Substitutions in a nanobody against a cyclin-dependent kinases regulatory subunit

The target is the cyclin-dependent kinases regulatory subunit from Alveolata: MVHYPDEPVYSDKYEDDCFEYRHVLLTKLMTQEVKSLLQKRPKELLYESDWRNLGVQQSRGWQHYLLHKPEPHVLLFRRPLGTDPQTGKPPKHWKPPSDGRASVPVTAER

The starting nanobody, numbered sequentially like the target rather than by an antibody scheme, is: QVQLQESGGGLVQPGGSLRLSCAASGDISSILAVGWYRQSPGKQRELVATIMFFGGTKHVYSVKGRFTISRENAKNAWYLQMNSLKPEDTGVYYCHALLFSAAKSWGQGTQVTVSS

In silico complex, binder last:
């Protein structure tokens, strides 16, 4: 059963060996807007401009990487571990993982 | 809600192996990540390893190459395979779940003792 918050809820950050992660729980109205935006998108992912216009507020470099359909009100974000939060640039030595976790949309825009 | 139960701890000699198990019950589909934490006497609880629902893992530097976190979907269970154990690995090991709701759940812990 989906339980919508009255205002967006931001998780603490968590990480694996390649990315840091955060997810954001959306209000019911924001969730409806996301569903409308994603209708007919092949990858069903938001661009940075989409989630910023929606009202999600966070530092630079975050990328929406997965629509988890059982939890449609949850936006799942990641960025390369060690990303500069002011510029959004990953560390120079960062390498994408070889196990397919780097499957993200080829397009991003503001 | 999610309930976690650890098992598989015990007494082992240095260089030995143990496999810890974490069984989950309740709303399993709500689990985003599972981690193993340990607490040595006189120290704060520390992360050992994490596995994400899509399979991404992290192992802290002190256990890389020796410990491996894994998941068995059919049994709703997570494991920590612990090889080449050292006395420094002694402690209570806790299973931890991070949920999509941002809620967290802990098991009660299982004791691991590495001693001659």
């Amino acid at each position: 059963m989906v339980h919508y918050p009255d205002e967006p809820v931001y998780s603490d950050k968590y990480e694996d060996d390649c990315f840091e992660y955060r997810h954001v729980l959306l209000t019911k109205l924001m969730t409806q807007e996301v569903k409308s935006l994603l209708q007919k998108r092949p990858k069903e992912l938001l661009y940075e401009s989409d989630w910023r216009n929606l009202g999600v507020q966070q530092s630079r470099g975050w990328q929406h990487y997965l629509l988890h359909k059982p939890e449609p009100h949850v936006l799942l974000f990641r960025r390369p571990l060690g990303t500069d939060p002011q510029t959004g640039k990953p560390p120079k030595h960062w390498k994408p993982p070889s196990d397919g976790r780097a499957s993200v949309p080829v397009t991003a825009e503001r | 809600q999610v309930q976690l139960q650890e098992s598989g701890g015990g007494l082992v000699q240095p260089g030995g192996s143990l496999r810890l198990s974490c069984a989950a019950s309740g709303d399993i589909s709500s689990i985003l990540a599972v981690g193993w934490y340990r607490q040595s006497p006189g120290k704060q609880r520390e992360l050992v390893a994490t596995i994400m629902f899509f399979g991404g893992t992290k192992h802290v530097y002190s256990v890389k190459g020796r410990f491996t976190i894994s998941r068995e979907n059919a049994k709703n269970a997570w494991y920590l395979q612990m090889n080449s154990l050292k006395p420094e690995d002694t402690g209570v090991y806790y299973c931890h779940a991070l949920l999509f709701s941002a809620a967290k759940s802990w098991g009660q812990g299982t004791q691991v003792t590495v001693s001659s």

Every structure and binding outcome here is a prediction from a modeled interface, and none is measured.

What happens if the binder's Phe54 goes to Tyr in CDR2 and Phe100 to Asp in CDR3? Predicted affinity falls sharply against the starting design, our first reference. Originally, Phe54 lies against the target's Tyr21, Tyr65 and Arg101, and Phe100 against its His68, Glu71 and Leu76. The new design cannot be placed reliably. A carboxylate near Glu71 may be repelled, but the two substitutions cannot be judged separately.

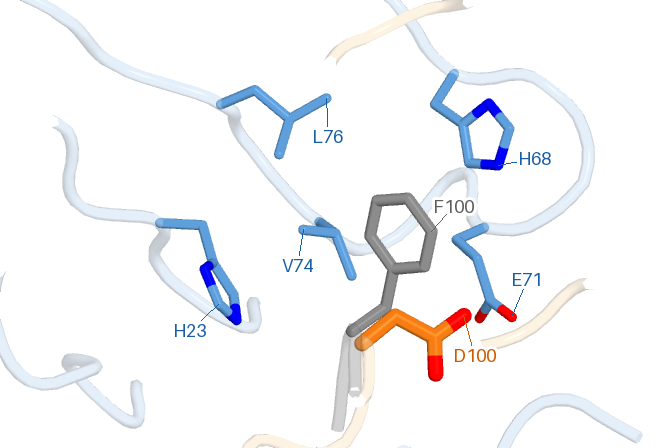
Phe100 to Asp, overlaid on the earlier pose near the target's His23, His68, Glu71 and Leu76, with the old side chain gray, the new one orange and target residues blue. Dashes in these pictures mark polar contacts in a single prediction; the text follows the consensus of the predictions, so the two can differ.

How about Gly56 to Tyr with Thr57 to Glu, both in CDR2? Predicted binding is essentially unchanged, so the reference stays. The binder settles differently, and neither new residue holds a lasting contact. Position 57 loses its backbone hydrogen bond to the target's Asp17, and the binder's Lys58 its salt bridge to Glu15. Meanwhile, the binder's Tyr61 meets the target's Asp16 and Asp17, perhaps offsetting those losses.

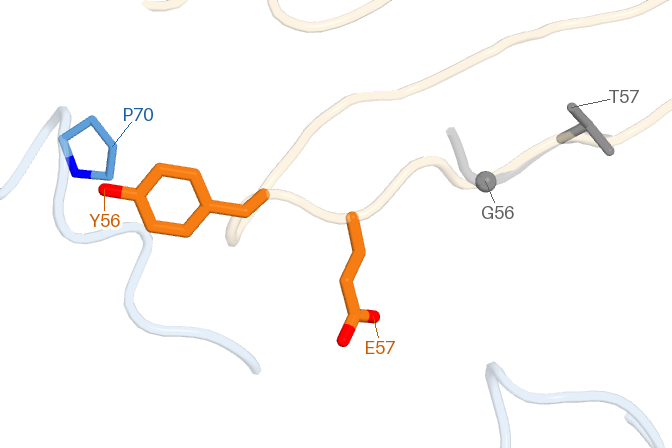
Gly56 to Tyr and Thr57 to Glu near the target's Pro70, with the old binder overlaid on the new pose.

What if Gly56 goes to Asn and Phe100 to Leu? This design is expected to be a far weaker binder and is dropped. Gly56 only grazes the target's Asp16 and Arg101 in the reference, but glycine permits backbone shapes that other residues resist. Leucine, for its part, shrinks a well-contacted side chain. With no dependable model of the complex, either could be responsible.

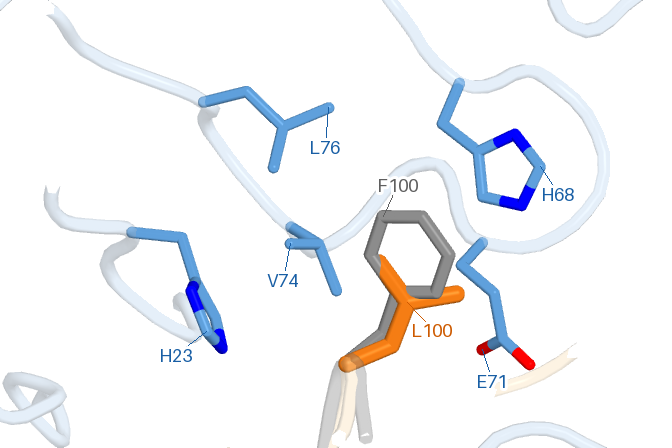
Phe100 to Leu among the target's His23, His68, Glu71, Val74 and Leu76.

Where do Ile28 to Thr in CDR1 and Leu98 to Met in CDR3 take us? Together they are predicted to boost binding greatly, and this design becomes the reference. Position 28 makes no persistent contact before or after. Leu98 rests on the target's Tyr14, whereas the longer, flexible methionine reaches His23 too, and the binder's Leu99 gains a backbone hydrogen bond to that histidine. The contacts point toward Met98, though it is never tested alone.

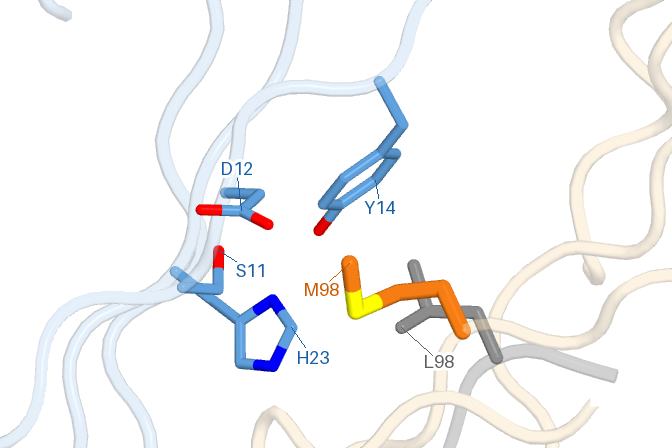
Leu98 to Met beside the target's Ser11, Asp12, Tyr14 and His23.

What does Phe100 to Leu do by itself on this reference? The design is predicted to bind more tightly, and Leu100 is carried forward. It keeps the backbone hydrogen bond to the target's His23 and the contacts with His68 and Glu71, while trading Leu76 for Val74. The binder's Ala33 and Met52 also gain the target's Tyr14 and Asp16, respectively, so a smaller side chain may let the loops seat better. This casts suspicion on Asn56 in the earlier pair, although the background differs.

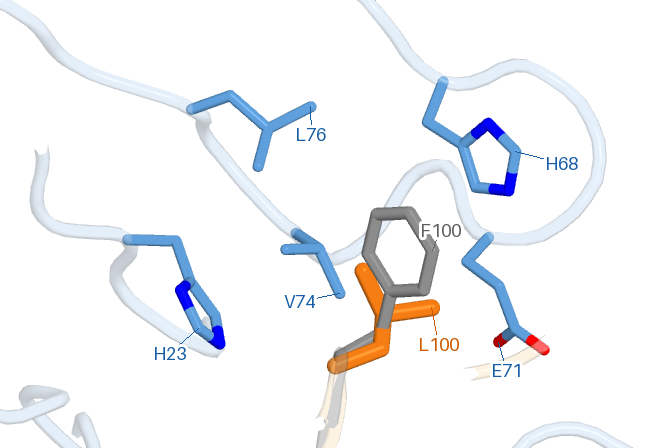
Phe100 to Leu with the target's His23, His68, Glu71, Val74 and Leu76.

Suppose Thr50 goes to His in CDR2 and Leu100 to Trp: what follows? The pair is predicted to destabilize the complex severely and is set aside. His50 retains threonine's hydrogen bond to the backbone of the target's Glu15 and adds Tyr14, while Trp100 adds Leu76. However, the contacts just gained by the binder's Ala33 and Met52 vanish, and its Phe54 leaves the target's Tyr21 for Leu66, His68 and Leu76. The added bulk may make local contacts at the expense of the overall fit.

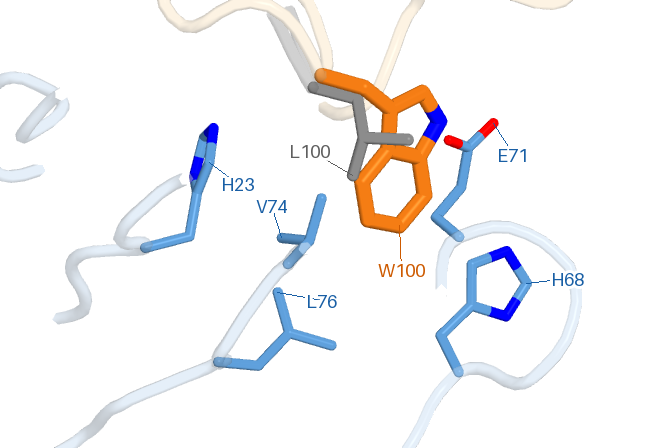
Leu100 to Trp near the target's His23, His68, Glu71, Val74 and Leu76.

How does the binder fare with Phe54 to Leu and Leu100 to Ser? Predicted affinity rises, giving a new reference. Leu54 touches the target's Tyr65 in place of Tyr21, Arg101 and Val106, and the neighboring binder residue Phe53 gains the target's Leu76. Ser100 gives up leucine's packing but keeps the backbone bond to the target's His23 and adds a hydrogen bond to Glu71. A small hydroxyl plausibly suits that carboxylate better than a hydrocarbon does, though the pair shares the credit.

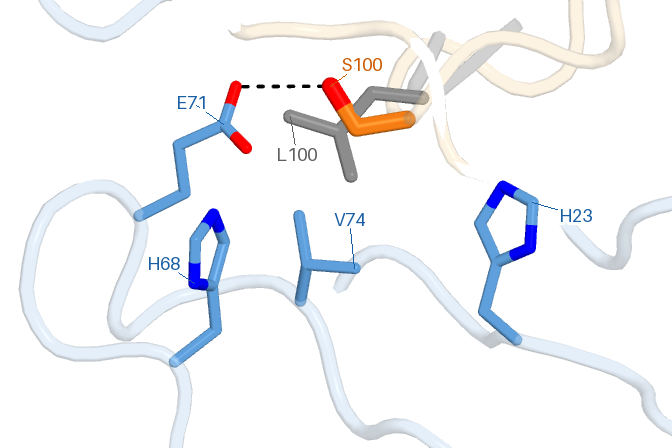
Leu100 to Ser beside the target's His23, His68, Glu71 and Val74.

What comes of Leu32 to Gly in CDR1 with Gly55 to Phe in CDR2? They are predicted to diminish binding greatly, and neither is kept. In the reference, Leu32 leans on the target's His23 and Gly55 just brushes its Arg101. No trustworthy pose emerges afterward. Removing the leucine may leave a gap, and the new ring may crowd the target or strain the loop.

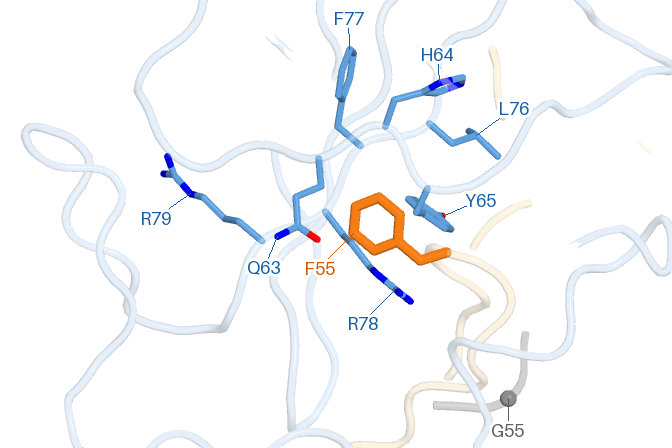
Gly55 to Phe, overlaid on the earlier pose near the target's His64, Tyr65, Leu76 and Arg78.

And the binder's Met52 to Lys in CDR2, with its Ser101 to Arg in CDR3? A much weaker binder is expected, with no reliable placement, so the reference holds. Met52 nestles among the target's Tyr14, Glu15, Asp16 and Tyr21. Those acids might seem to invite lysine, but burying a charge between aromatic rings can be costly. Arginine may also be too large where serine only skims the target's His23 and Leu25.

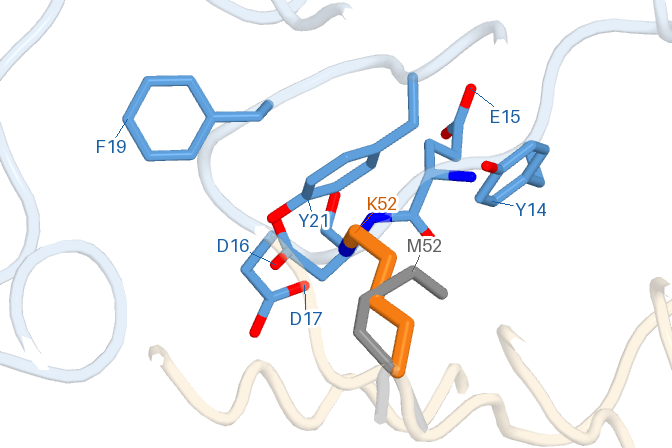
Met52 to Lys, overlaid on the earlier pose among the target's Tyr14, Glu15, Asp16 and Tyr21.

What is the effect of Gly56 to Ile with Ala102 to Gly? Predicted affinity falls steeply, and both are discarded. The complex is too uncertain to show new contacts. Glycine removes the CDR3 methyl group that sits against the target's Ser11, while branched isoleucine may constrain CDR2. Still, the earlier Tyr56 design shows that position 56 can accept a large residue if the binder repositions.

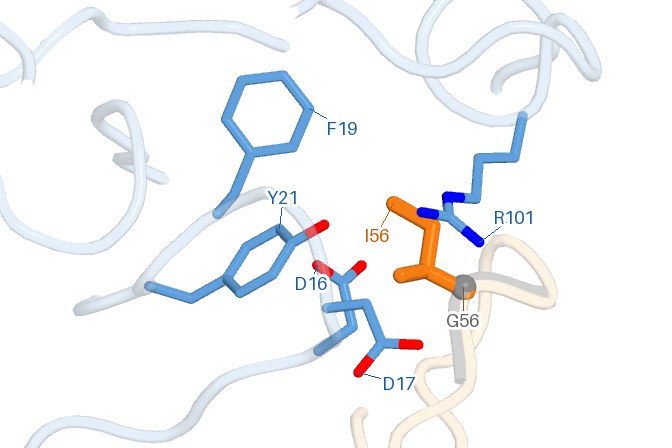
Gly56 to Ile, overlaid on the earlier pose near the target's Asp16, Asp17, Tyr21 and Arg101.

What does Lys104 to Met alone do in CDR3? Predicted binding stays about level, and the reference keeps lysine. Lys104 lies along the target's Asp12 and forms a salt bridge with it, whereas methionine hardly reaches it. The bridge apparently adds little net benefit, perhaps because water competes for both charges.

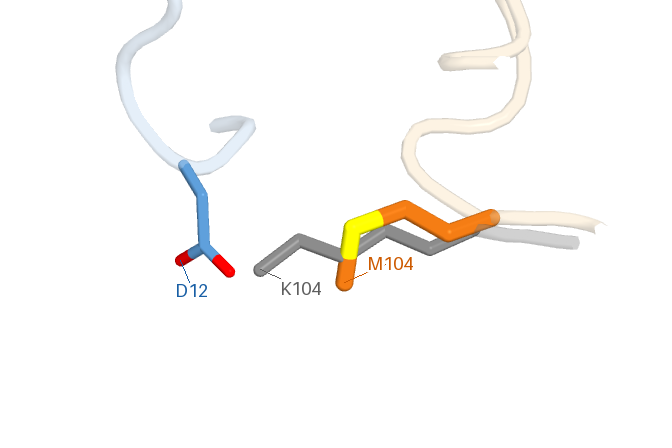
Lys104 to Met beside the target's Asp12.

How does Leu54 to Ile compare? There is no appreciable change in predicted affinity, so leucine remains. Isoleucine keeps the target's Tyr65 and adds its Tyr21 and Arg101. Either aliphatic shape seems acceptable here, and touching more residues need not improve a design.

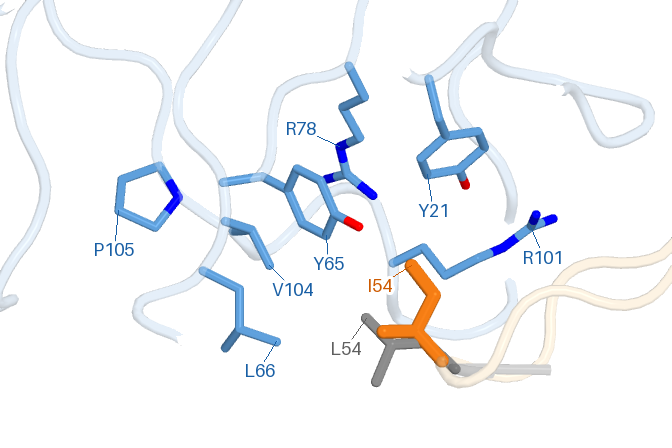
Leu54 to Ile near the target's Tyr21, Tyr65, Leu66 and Arg101.

What about Thr50 to Ser together with Ser100 to Asp? The design is predicted to bind far more weakly, has no credible pose, and is left behind. Serine retains a hydroxyl that could bond to the backbone of the target's Glu15, as threonine does. Aspartate, however, replaces a hydrogen-bond donor to the target's Glu71 with a like charge. Repulsion would fit both Asp100 designs, though each carries another substitution.

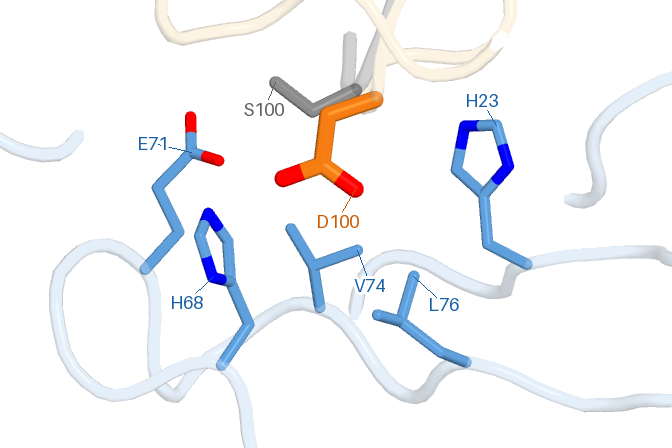
Ser100 to Asp, overlaid on the earlier pose near the target's His23, His68 and Glu71.

Where do we land with Leu54 to Phe and Lys58 to Gln in CDR2? These are predicted to diminish binding, so the reference stands. Phe54 keeps the target's Tyr65 and regains Tyr21. Gln58 loses lysine's contacts along the target's Glu15, Asp16 and Asp17, including the Glu15 salt bridge, and the binder's Thr57 loses its backbone bond to Asp17. Removing a positive charge from this acidic loop is a plausible cause, but Phe54 may contribute.

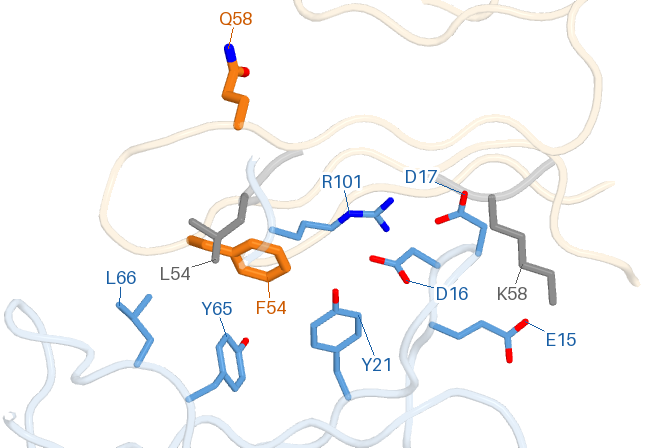
Leu54 to Phe and Lys58 to Gln with the target's Glu15, Asp16, Asp17, Tyr21 and Tyr65.

What happens when Leu32 to Gly is paired with Leu99 to Ile? The prediction is a strongly destabilized complex, and neither substitution is adopted. Gly32 only grazes the target's His23, which leucine covered, and Ile99 meets Asp12 instead of making a backbone bond to His23. The binder moves, and its Thr50 and Phe53 lose the target's Glu15 and Leu66, respectively. A loosened hold on His23 could explain both Gly32 designs.

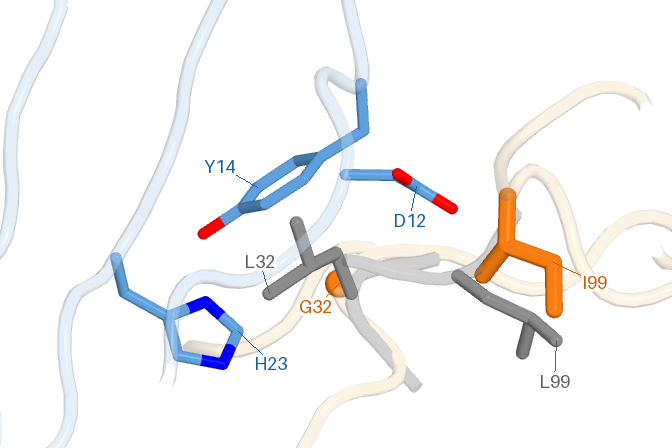
Leu32 to Gly and Leu99 to Ile near the target's Asp12, Tyr14 and His23, with the old binder overlaid on the new pose.

What does Thr57 to Ala change? The design is predicted to bind about as tightly as the reference, which is retained. The hydrogen bond to the target's Asp17 runs from backbone to backbone and survives, suggesting that threonine's side chain is dispensable.

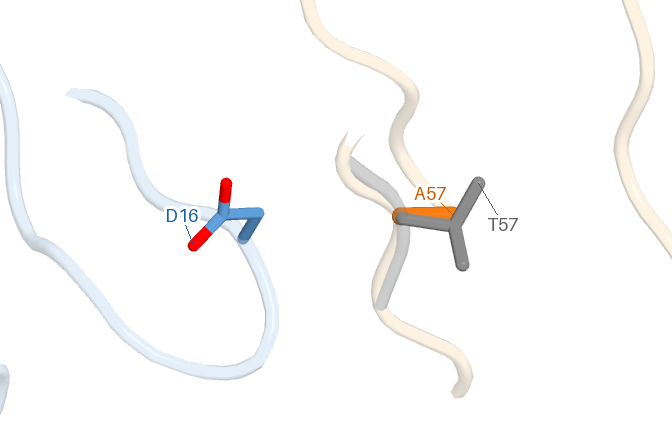
Thr57 to Ala near the target's Asp16.

The best design overall carries Ile28 to Thr, Phe54 to Leu, Leu98 to Met and Phe100 to Ser. Its interface is modeled with confidence, and it is predicted to bind far more tightly than the start.

Its sequence is: QVQLQESGGGLVQPGGSLRLSCAASGDTSSILAVGWYRQSPGKQRELVATIMFLGGTKHVYSVKGRFTISRENAKNAWYLQMNSLKPEDTGVYYCHAMLSSAAKSWGQGTQVTVSS

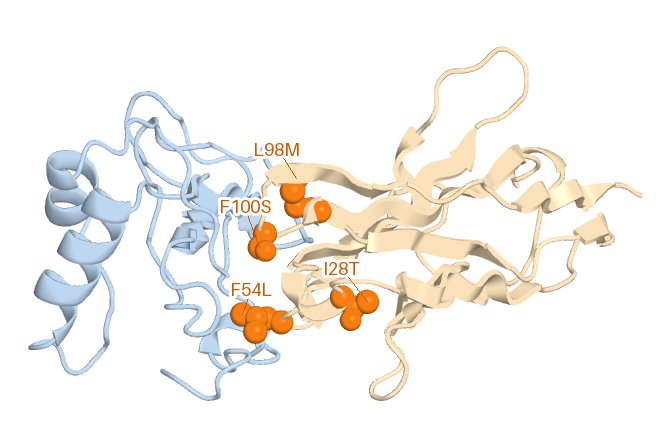
The final complex, with the target pale blue, the binder pale orange and the side chains that differ from the start as orange spheres.

What does this target want from a binder? The predictions favor uncharged, flexible packing around its Tyr14, Tyr21 and His23, supplied by the binder's Leu32, Ala33, Met52 and Met98, with backbone hydrogen bonds from positions 99 and 100 to His23. They favor a modest side chain at binder position 100, especially a serine that can bond to the target's Glu71. The binder's Phe53 covers the target's Leu66 and Leu76, and position 54 accepts leucine or isoleucine against Tyr65. Along the target's acidic loop from Glu15 to Asp17, the preferred arrangement is the hydroxyl of the binder's Thr50, the backbone of position 57 and the positive charge of Lys58. The side chains at binder positions 57 and 104 appear to matter less.

The warnings are less certain because they come from paired substitutions. In the binder, the predictions argue against aspartate or tryptophan at 100, histidine at 50, lysine at 52, a large residue at 55 or 101, asparagine or isoleucine at 56, and removing the side chain at 32 or 102. Overall, they favor side chains that let the loops seat together over those that merely touch more of the target.